# Side-chain changes in a nanobody against RefZ

Target, the forespore capture DNA-binding protein RefZ from Bacillales: MRKNSKAAIIDAAIYLFNTKGFNGTSVRDIAARADVNAANISYYFQNKNGLLENCFTVFFESYLKELEKGFSFLEYGPEYCLNAMVENVLRYQCENIQLTRFILREMTIDSQVVREIMSTYHVKERYMFKKVLEAGIENGEFKKHSVQYSILQLKGLLQMPFLNTHYVTEVLHVQPHEKYFADKYSDEISHWIKGTLCTEQQAHQKMLINI

Starting nanobody: EVQLVESGGGVVQPGGSLRLSCAASGFDLSENNMYWYRQAAGIERELIASILKSGLTFYVKSVKGRFTISRDNSENTMYLQMNSLRAEDTGLYYCAKPPPGSGFFEAARAEYIDYWGQGTLVTVSS

Here is the predicted structure of the unmutated complex.
Amino acid sequence: MRKNSKAAIIDAAIYLFNTKGFNGTSVRDIAARADVNAANISYYFQNKNGLLENCFTVFFESYLKELEKGFSFLEYGPEYCLNAMVENVLRYQCENIQLTRFILREMTIDSQVVREIMSTYHVKERYMFKKVLEAGIENGEFKKHSVQYSILQLKGLLQMPFLNTHYVTEVLHVQPHEKYFADKYSDEISHWIKGTLCTEQQAHQKMLINI
Amino acid sequence: EVQLVESGGGVVQPGGSLRLSCAASGFDLSENNMYWYRQAAGIERELIASILKSGLTFYVKSVKGRFTISRDNSENTMYLQMNSLRAEDTGLYYCAKPPPGSGFFEAARAEYIDYWGQGTLVTVSS
Repeated sequence: MRKNSKAAIIDAAIYLFNTKGFNGTSVRDIAARADVNAANISYYFQNKNGLLENCFTVFFESYLKELEKGFSFLEYGPEYCLNAMVENVLRYQCENIQLTRFILREMTIDSQVVREIMSTYHVKERYMFKKVLEAGIENGEFKKHSVQYSILQLKGLLQMPFLNTHYVTEVLHVQPHEKYFADKYSDEISHWIKGTLCTEQQAHQKMLINI
Repeated sequence: EVQLVESGGGVVQPGGSLRLSCAASGFDLSENNMYWYRQAAGIERELIASILKSGLTFYVKSVKGRFTISRDNSENTMYLQMNSLRAEDTGLYYCAKPPPGSGFFEAARAEYIDYWGQGTLVTVSS
């Protein structure tokens, strides 16, 4: 068995699923692009659906790992922590833009795989966002607000650059694949967090103390 | 060559004020996210304040409301105004520059910092 055969198959699948679609891609197409025998695909993944499930797992495990790394900043304060969580997942999505676009598009389909992802990974994501937002409300960094609607807004901000690609790139002339996009857009979200979620005292504190 | 030189440290009584400076050379300070750290004896360096190139500022809880980070782009210098100083603020204060292309919030961990100054000592004692 070839070293890295599993990784080569995953890379080929991501490419072909993005360019030809899931239904338009055969196991033979994937094997040819990965330069492997089709039997290797059956060995690692059983079939095309097993390969799809693996793509979801790879994405969401890495996504949650990045979110957890950001969540570890809670000791720095809820505003800082929320920004770190947002920055980490945005950078992950930009660095893995082909996989991100594919996964987010597939998440719009009501399927058994999508339902399993929601019950395992999205519950963990919601828990972390909920904890940070509630901590900020309790300690006075954030305004009192609906936590579930704030999570909905944050998810919308994070996902939009990767869902409606034509509108983002051809109409808005915003290029998520370009150098510096992640930093620029992360900064825009930081402004939104400070202006929308934070109390006035949190947003303006430094100038009032210098008397 | 990138260099950071802190100054303005000294001895001050509790409740007093100090203004620290970080003179930058070899790069444009206005095009970079920048950080202030401090280190008390026997403790790892800790982030205390940060400023994005957009001008947004962030502070840790222990200094929020007392310290103000700012910069003067014409002098290529960053500042830390420290008011209402406490004994627990005693330590060595560093300015820091992250590597290019780093995440602003993730780069705040000291292990990711590209360049440090030599530090300036602040002693708060009666």

The site was a mainly helical surface of RefZ. Nanobody CDR3 lay along target residues Ser72 to Arg91, while CDR2 reached target Glu79, Tyr80, Asp187 to Lys194, and Gln205. Framework Leu47 rested against target Tyr76 and Tyr80. Numbering is sequential along each chain and follows no antibody scheme.

Structures and outcomes alike were computed rather than measured, with every effect on binding predicted from a computational score. Each mutant was made from, and compared with, the current lead, initially the starting nanobody.

## Phe105→Trp

Phe105→Trp was inferior by the score. In CDR3, Phe105 had packed against target Tyr80, Asn83, Ala84 and Glu87, with backbone hydrogen bonds to Tyr80 and Glu87. The larger indole may have fitted poorly, although the mutant could not be placed reliably.

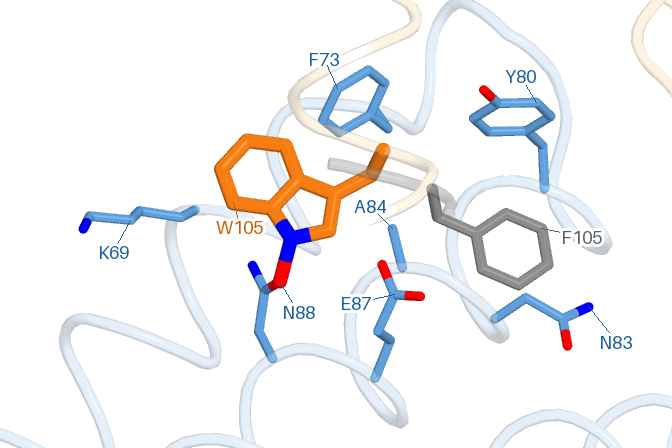
Phe105→Trp near target Tyr80, Asn83, Ala84 and Glu87, with the old side chain gray, the new one orange and target residues blue. In every panel, a dashed line is a polar contact in that particular model; only those that persist from model to model count as bonds in the text.

## Ser102→Gln + Gly103→Asp + Phe105→Ser

The calculation strongly disfavored these three CDR3 changes and left the binding mode uncertain. Ser102 and Gly103 had only grazed RefZ. Losing the Phe105 ring was a plausible cause, as was placing an aspartate near target Glu87.

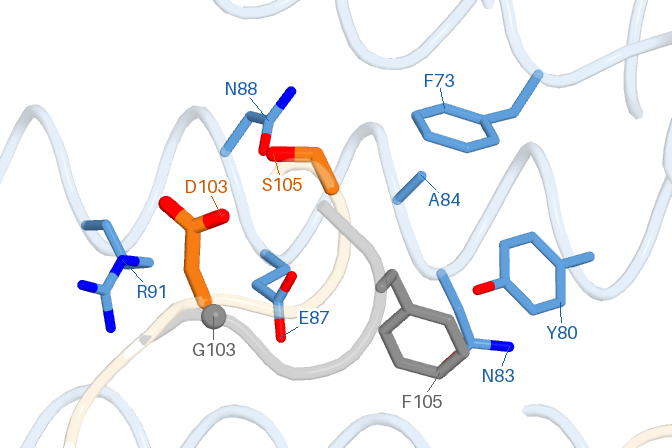
Phe105→Ser and Gly103→Asp overlaid on the lead's pose, near target Tyr80, Glu87 and Arg91.

## Phe58→His + Phe105→Ala + Glu106→His

This triple mutant was expected to be a much weaker binder. Phe58 in CDR2 had lain against target Glu79 and Tyr80, and Glu106 had hydrogen-bonded to target Asn88. With the Phe105 ring also removed and no dependable model, the penalty could not be apportioned.

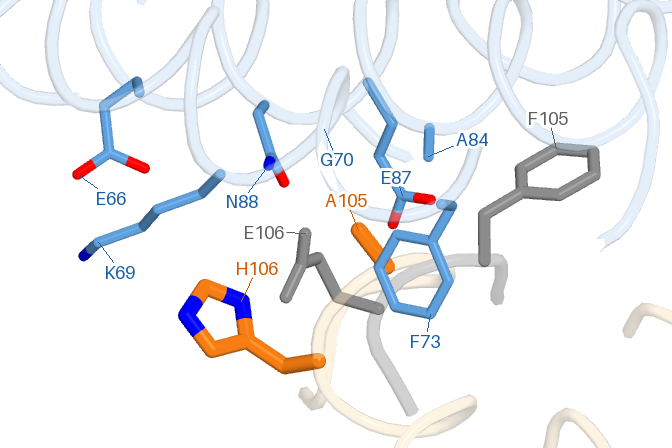
Phe105→Ala and Glu106→His beside target Phe73, Ala84, Glu87 and Asn88.

## Ser102→Ala + Phe104→Met + Arg109→Trp

Together, these changes were predicted to destabilize the complex greatly, and its geometry was unresolved. Phe104 had bonded to target Glu87 through its backbone, which methionine could also do. Arg109, which had hydrogen-bonded to target Ser72 and rested on Phe73, seemed harder to replace.

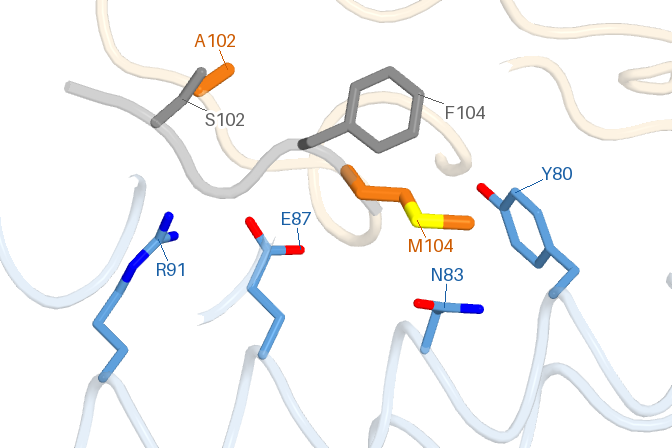
Phe104→Met and Ser102→Ala with target Tyr80, Asn83, Glu87 and Arg91.

## Arg109→Trp

Arg109→Trp alone was far inferior by the score and gave no trustworthy placement. It could therefore account for the preceding result, without clearing the other two changes. A rigid indole probably could not reproduce arginine's flexible reach to target Ser72.

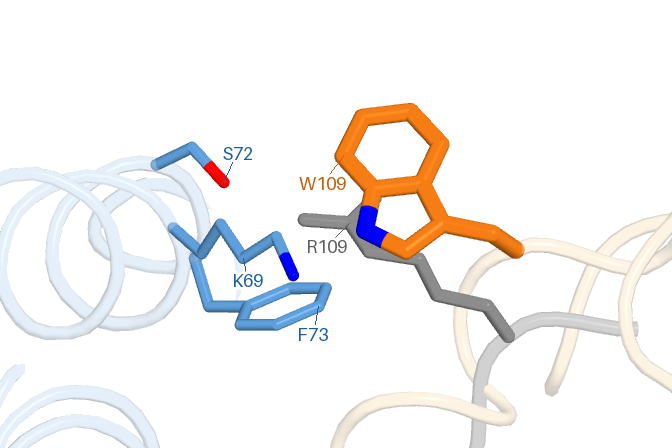
Arg109→Trp beside target Lys69, Ser72 and Phe73.

## Arg109→Val

Valine at position 109 was also heavily disfavored, again with uncertain geometry. Since both large and small hydrophobic replacements fared badly, target Ser72 and Phe73 appeared to suit a long chain with a hydrogen-bonding tip.

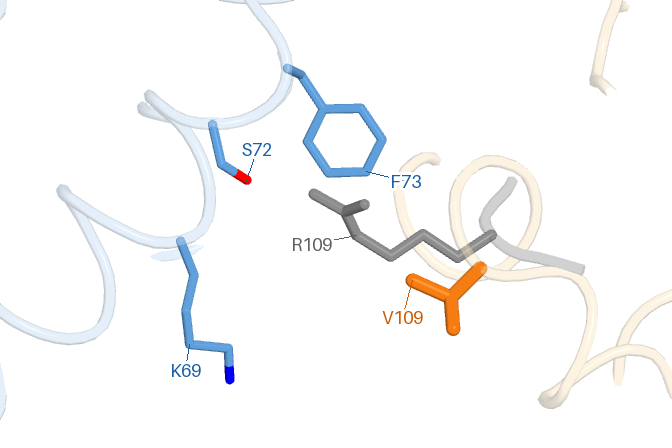
Arg109→Val superimposed on the lead's pose, with target Lys69, Ser72 and Phe73.

## Phe105→Tyr

Phe105→Tyr was expected to give a weaker binder. The added hydroxyl may have lacked room or a polar partner around target Tyr80 and Ala84, but the model was too uncertain to tell.

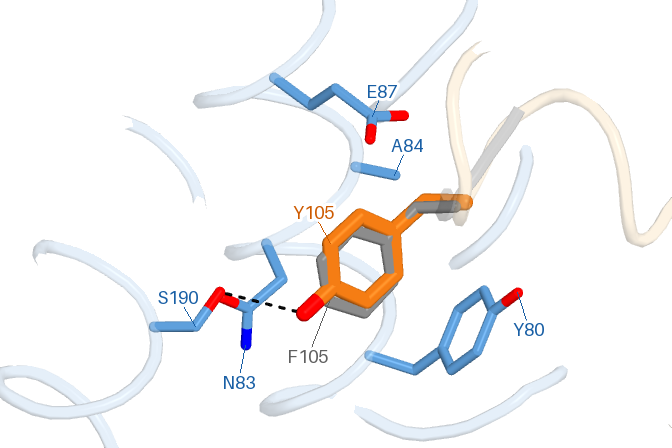
Phe105→Tyr among target Tyr80, Asn83, Ala84 and Glu87.

## Glu106→Met

Glu106→Met left the score essentially unchanged and was not kept. Methionine lost the hydrogen bond to target Asn88 but still packed there, added contact with target Phe73 and retained the backbone bond to Glu87. The new packing may have offset the lost bond.

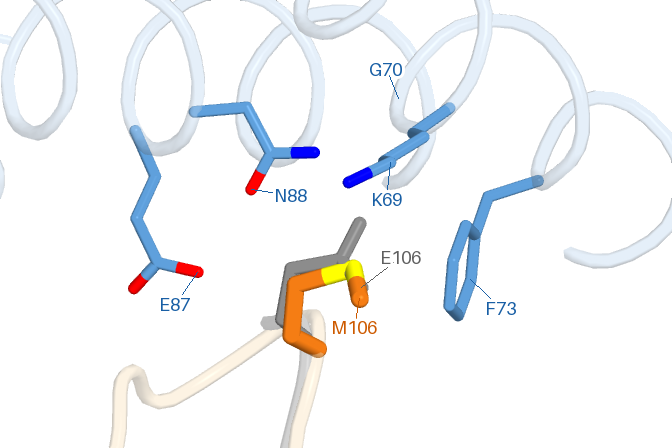
Glu106→Met near target Phe73, Glu87 and Asn88.

## Ala108→Gly

Ala108→Gly was predicted to stabilize the complex greatly, and this mutant became the current lead. Alanine had only brushed target Tyr80, whereas glycine formed a backbone hydrogen bond to target Tyr76. Removing the methyl group probably let CDR3 approach more closely or bend differently. The gain came despite loss of the bond between binder Glu106 and target Asn88.

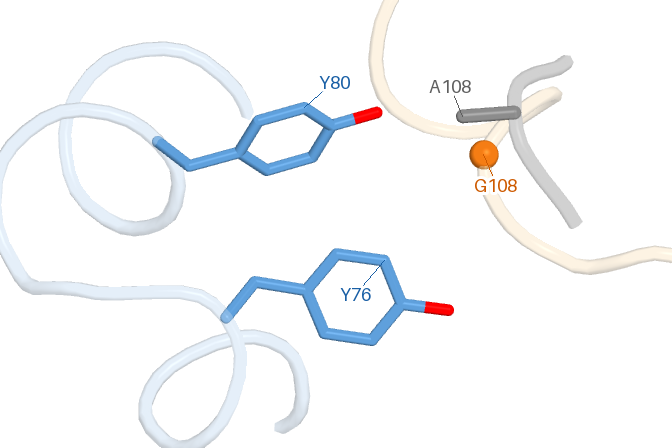
Ala108→Gly beside target Tyr76 and Tyr80.

## Ser54→His + Ser102→Asp + Phe105→Tyr

This combination was far inferior by the score and yielded no reliable structure. Ser54 in CDR2 had hydrogen-bonded to target Asp187, a contact that bulkier histidine might disrupt. Tyr105 had already been disfavored alone, but its share here was unknown.

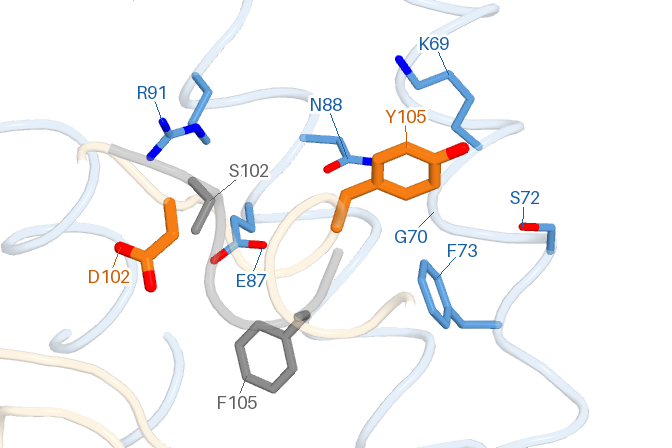
Phe105→Tyr and Ser102→Asp laid onto the lead's pose, with target Phe73, Glu87, Asn88 and Arg91.

## Gly103→Pro

Gly103→Pro was favored by the calculation and joined Gly108 in the current lead. Proline packed against target Glu87 and Arg91, which glycine had scarcely reached, and may also have stiffened the loop. Nearby, binder Glu106 regained its hydrogen bond to target Asn88 and gained packing against that residue and Phe73.

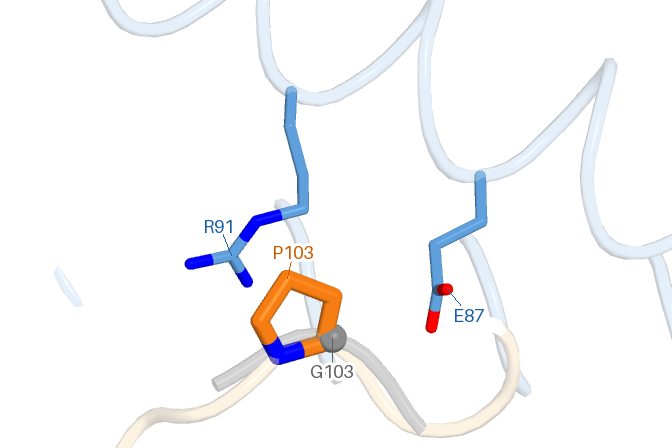
Gly103→Pro next to target Glu87 and Arg91.

## Phe105→Thr

Phe105→Thr was expected to give a much weaker binder, with no well-defined pose. A short, branched side chain presumably could not cover the surface that the phenyl ring had occupied between target Tyr80 and Glu87.

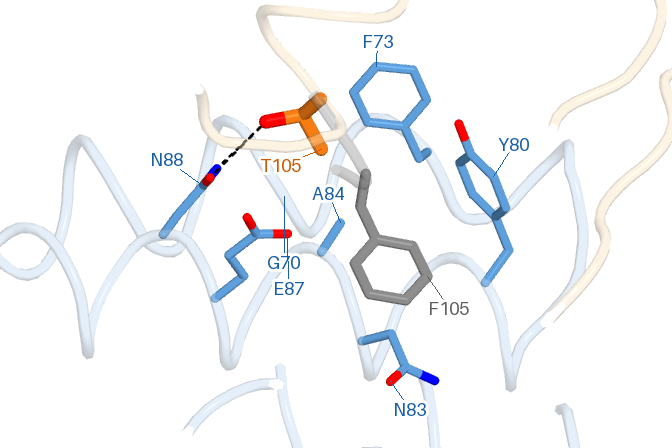
Phe105→Thr with target Tyr80, Asn83, Ala84 and Glu87.

## Leu52→Pro + Pro103→Leu + Arg109→Gly

These three changes were predicted to destabilize the complex. Leu103 kept proline's contacts and added target Asn88, while Pro52 in CDR2 made no consistent contact. Gly109 lost arginine's hydrogen bonds to target Ser72 and the Lys69 backbone, and most contact with Phe73.

The nanobody shifted, breaking the bond from Ser54 to target Asp187, among others. New contacts, including a salt bridge from Glu106 to target Lys69, apparently did not compensate.

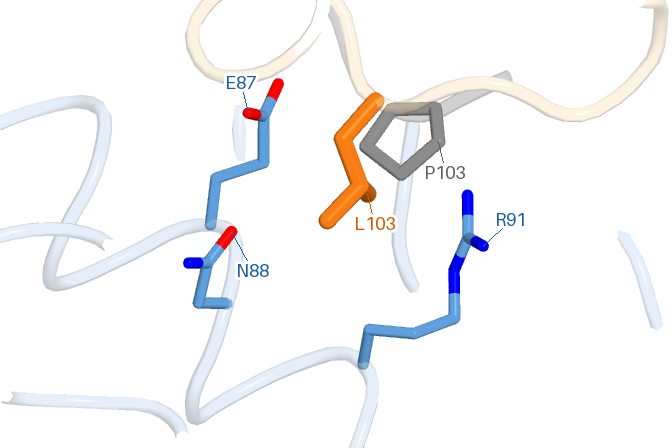
Pro103→Leu beside target Glu87, Asn88 and Arg91.

## Phe105→Tyr with Pro103 and Gly108 present

On the current lead, Phe105→Tyr was strongly disfavored and could not be positioned with confidence. Phe105 still had its original partners in this lead, and the neighboring changes had apparently made that patch no more tolerant of a hydroxyl.

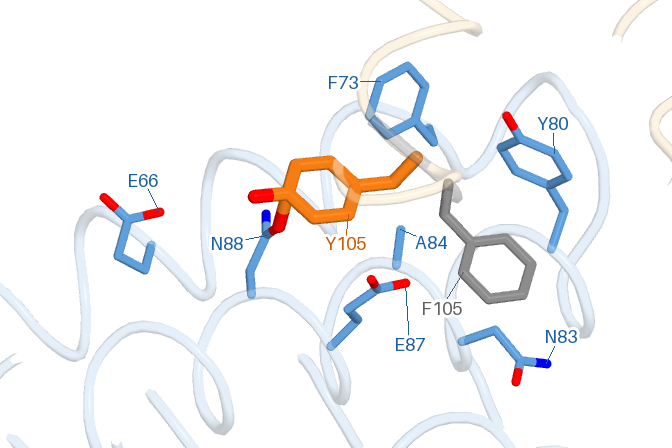
Phe105→Tyr near target Phe73, Tyr80, Ala84 and Glu87.

## Gly108→Asp

Gly108→Asp was far inferior by the score. Its contacts could not be established, but both alanine and aspartate had now ranked well below glycine. This suggested that a side chain here hindered the backbone's approach to target Tyr76.

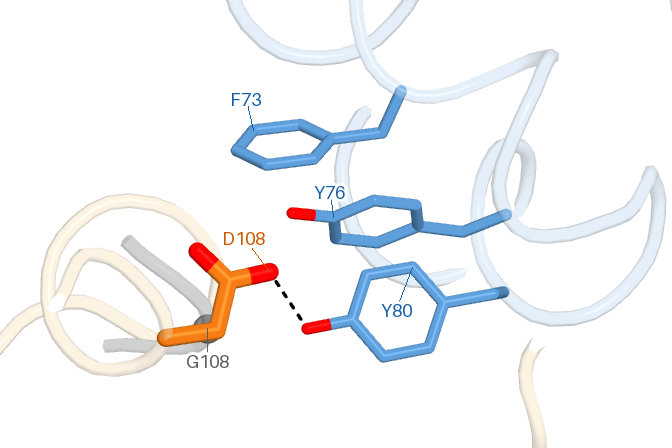
Gly108→Asp with target Phe73, Tyr76 and Tyr80.

## Leu52→Asn + Pro103→Ala + Glu106→Gly

This triple mutant was expected to be a stronger binder and became the current lead. Leu52 had hardly contacted target Asp187, whereas Asn52 hydrogen-bonded to it, pairing an amide with the carboxylate. Ala103 preserved packing against target Glu87 and Arg91. Gly106 gave up contacts with target Phe73 and Asn88 but kept its backbone bond to Glu87.

The pose shifted, giving binder Lys53 a salt bridge to target Asp183 and binder Arg109 a bond to the target Ser72 backbone. Binder Leu56 and Phe58 lost some packing, and Lys64 approached the like-charged target Lys194. The new polar contacts may explain the gain, but no change was tested alone.

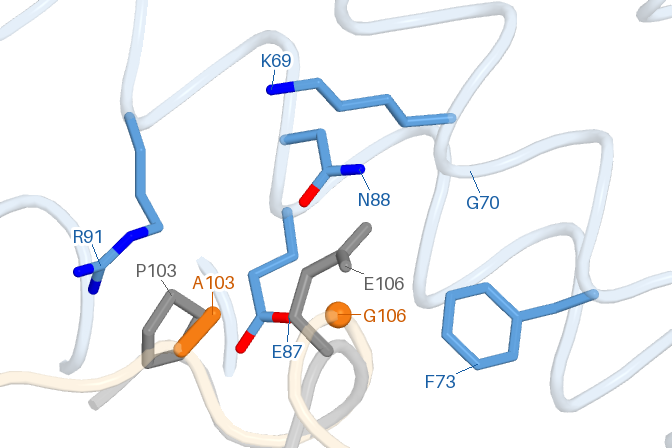
Glu106→Gly and Pro103→Ala near target Phe73, Glu87, Asn88 and Arg91.

## Leu56→Ile + Gly101→Pro + Arg109→Ser

A large destabilization was predicted for this set, which gave no dependable model. Leu56 had been marginal in the current lead. Proline might have disturbed the backbone bond from position 101 to target Arg91, and serine could not replace the salt bridge that Arg109 now made with target Glu75.

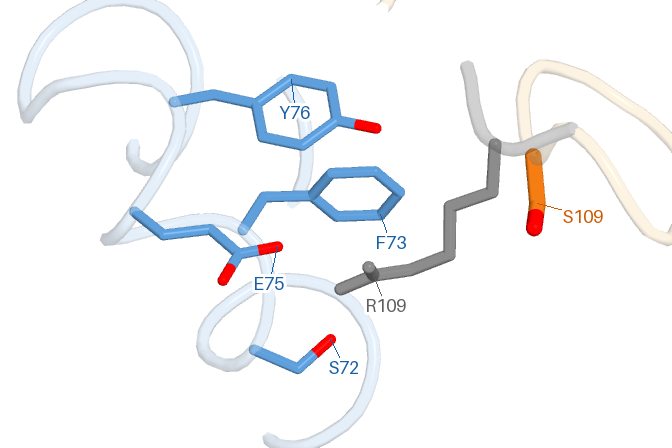
Arg109→Ser placed on the lead's pose, with target Ser72, Phe73, Glu75 and Tyr76.

## The resulting design and the preferences of RefZ

The highest-ranked design carried Leu52→Asn + Gly103→Ala + Glu106→Gly + Ala108→Gly relative to the start. It was far superior to the starting nanobody by the score, and its interface was modelled with confidence.

Final sequence: EVQLVESGGGVVQPGGSLRLSCAASGFDLSENNMYWYRQAAGIERELIASINKSGLTFYVKSVKGRFTISRDNSENTMYLQMNSLRAEDTGLYYCAKPPPGSAFFGAGRAEYIDYWGQGTLVTVSS

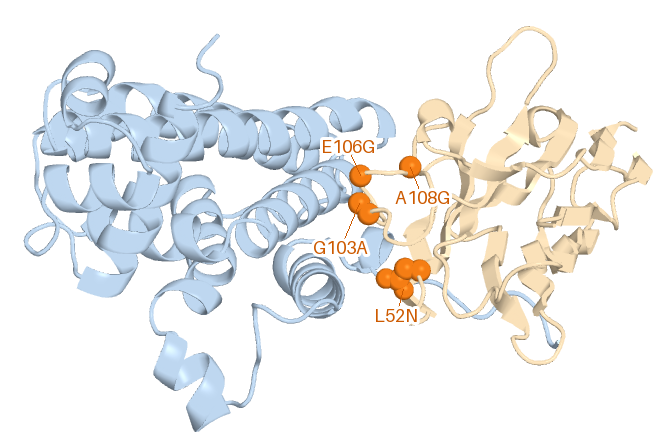
The whole final complex, with RefZ pale blue, the nanobody pale orange and side chains that differ from the start as orange spheres.

The predictions favored a CDR3 whose backbone bonded to target Tyr76, Tyr80, Glu87 and Arg91. Within that loop, they favored phenylalanine at 105 for packing, glycine at 108, and arginine at 109 to reach target Ser72, Phe73 and Glu75. A compact proline or alanine suited position 103, while 106 tolerated varied side chains.

In CDR2, the preferred design set the hydrogen-bond donors Asn52 and Ser54 against target Asp187, and Lys53 against target Asp183. Binder Leu47 and Phe58 supplied hydrophobic packing around target Tyr80, although none of these five positions was varied alone.

The calculations argued most clearly against enlarging, shrinking or hydroxylating Phe105, adding a side chain at 108, and replacing Arg109 with a hydrophobic or short residue.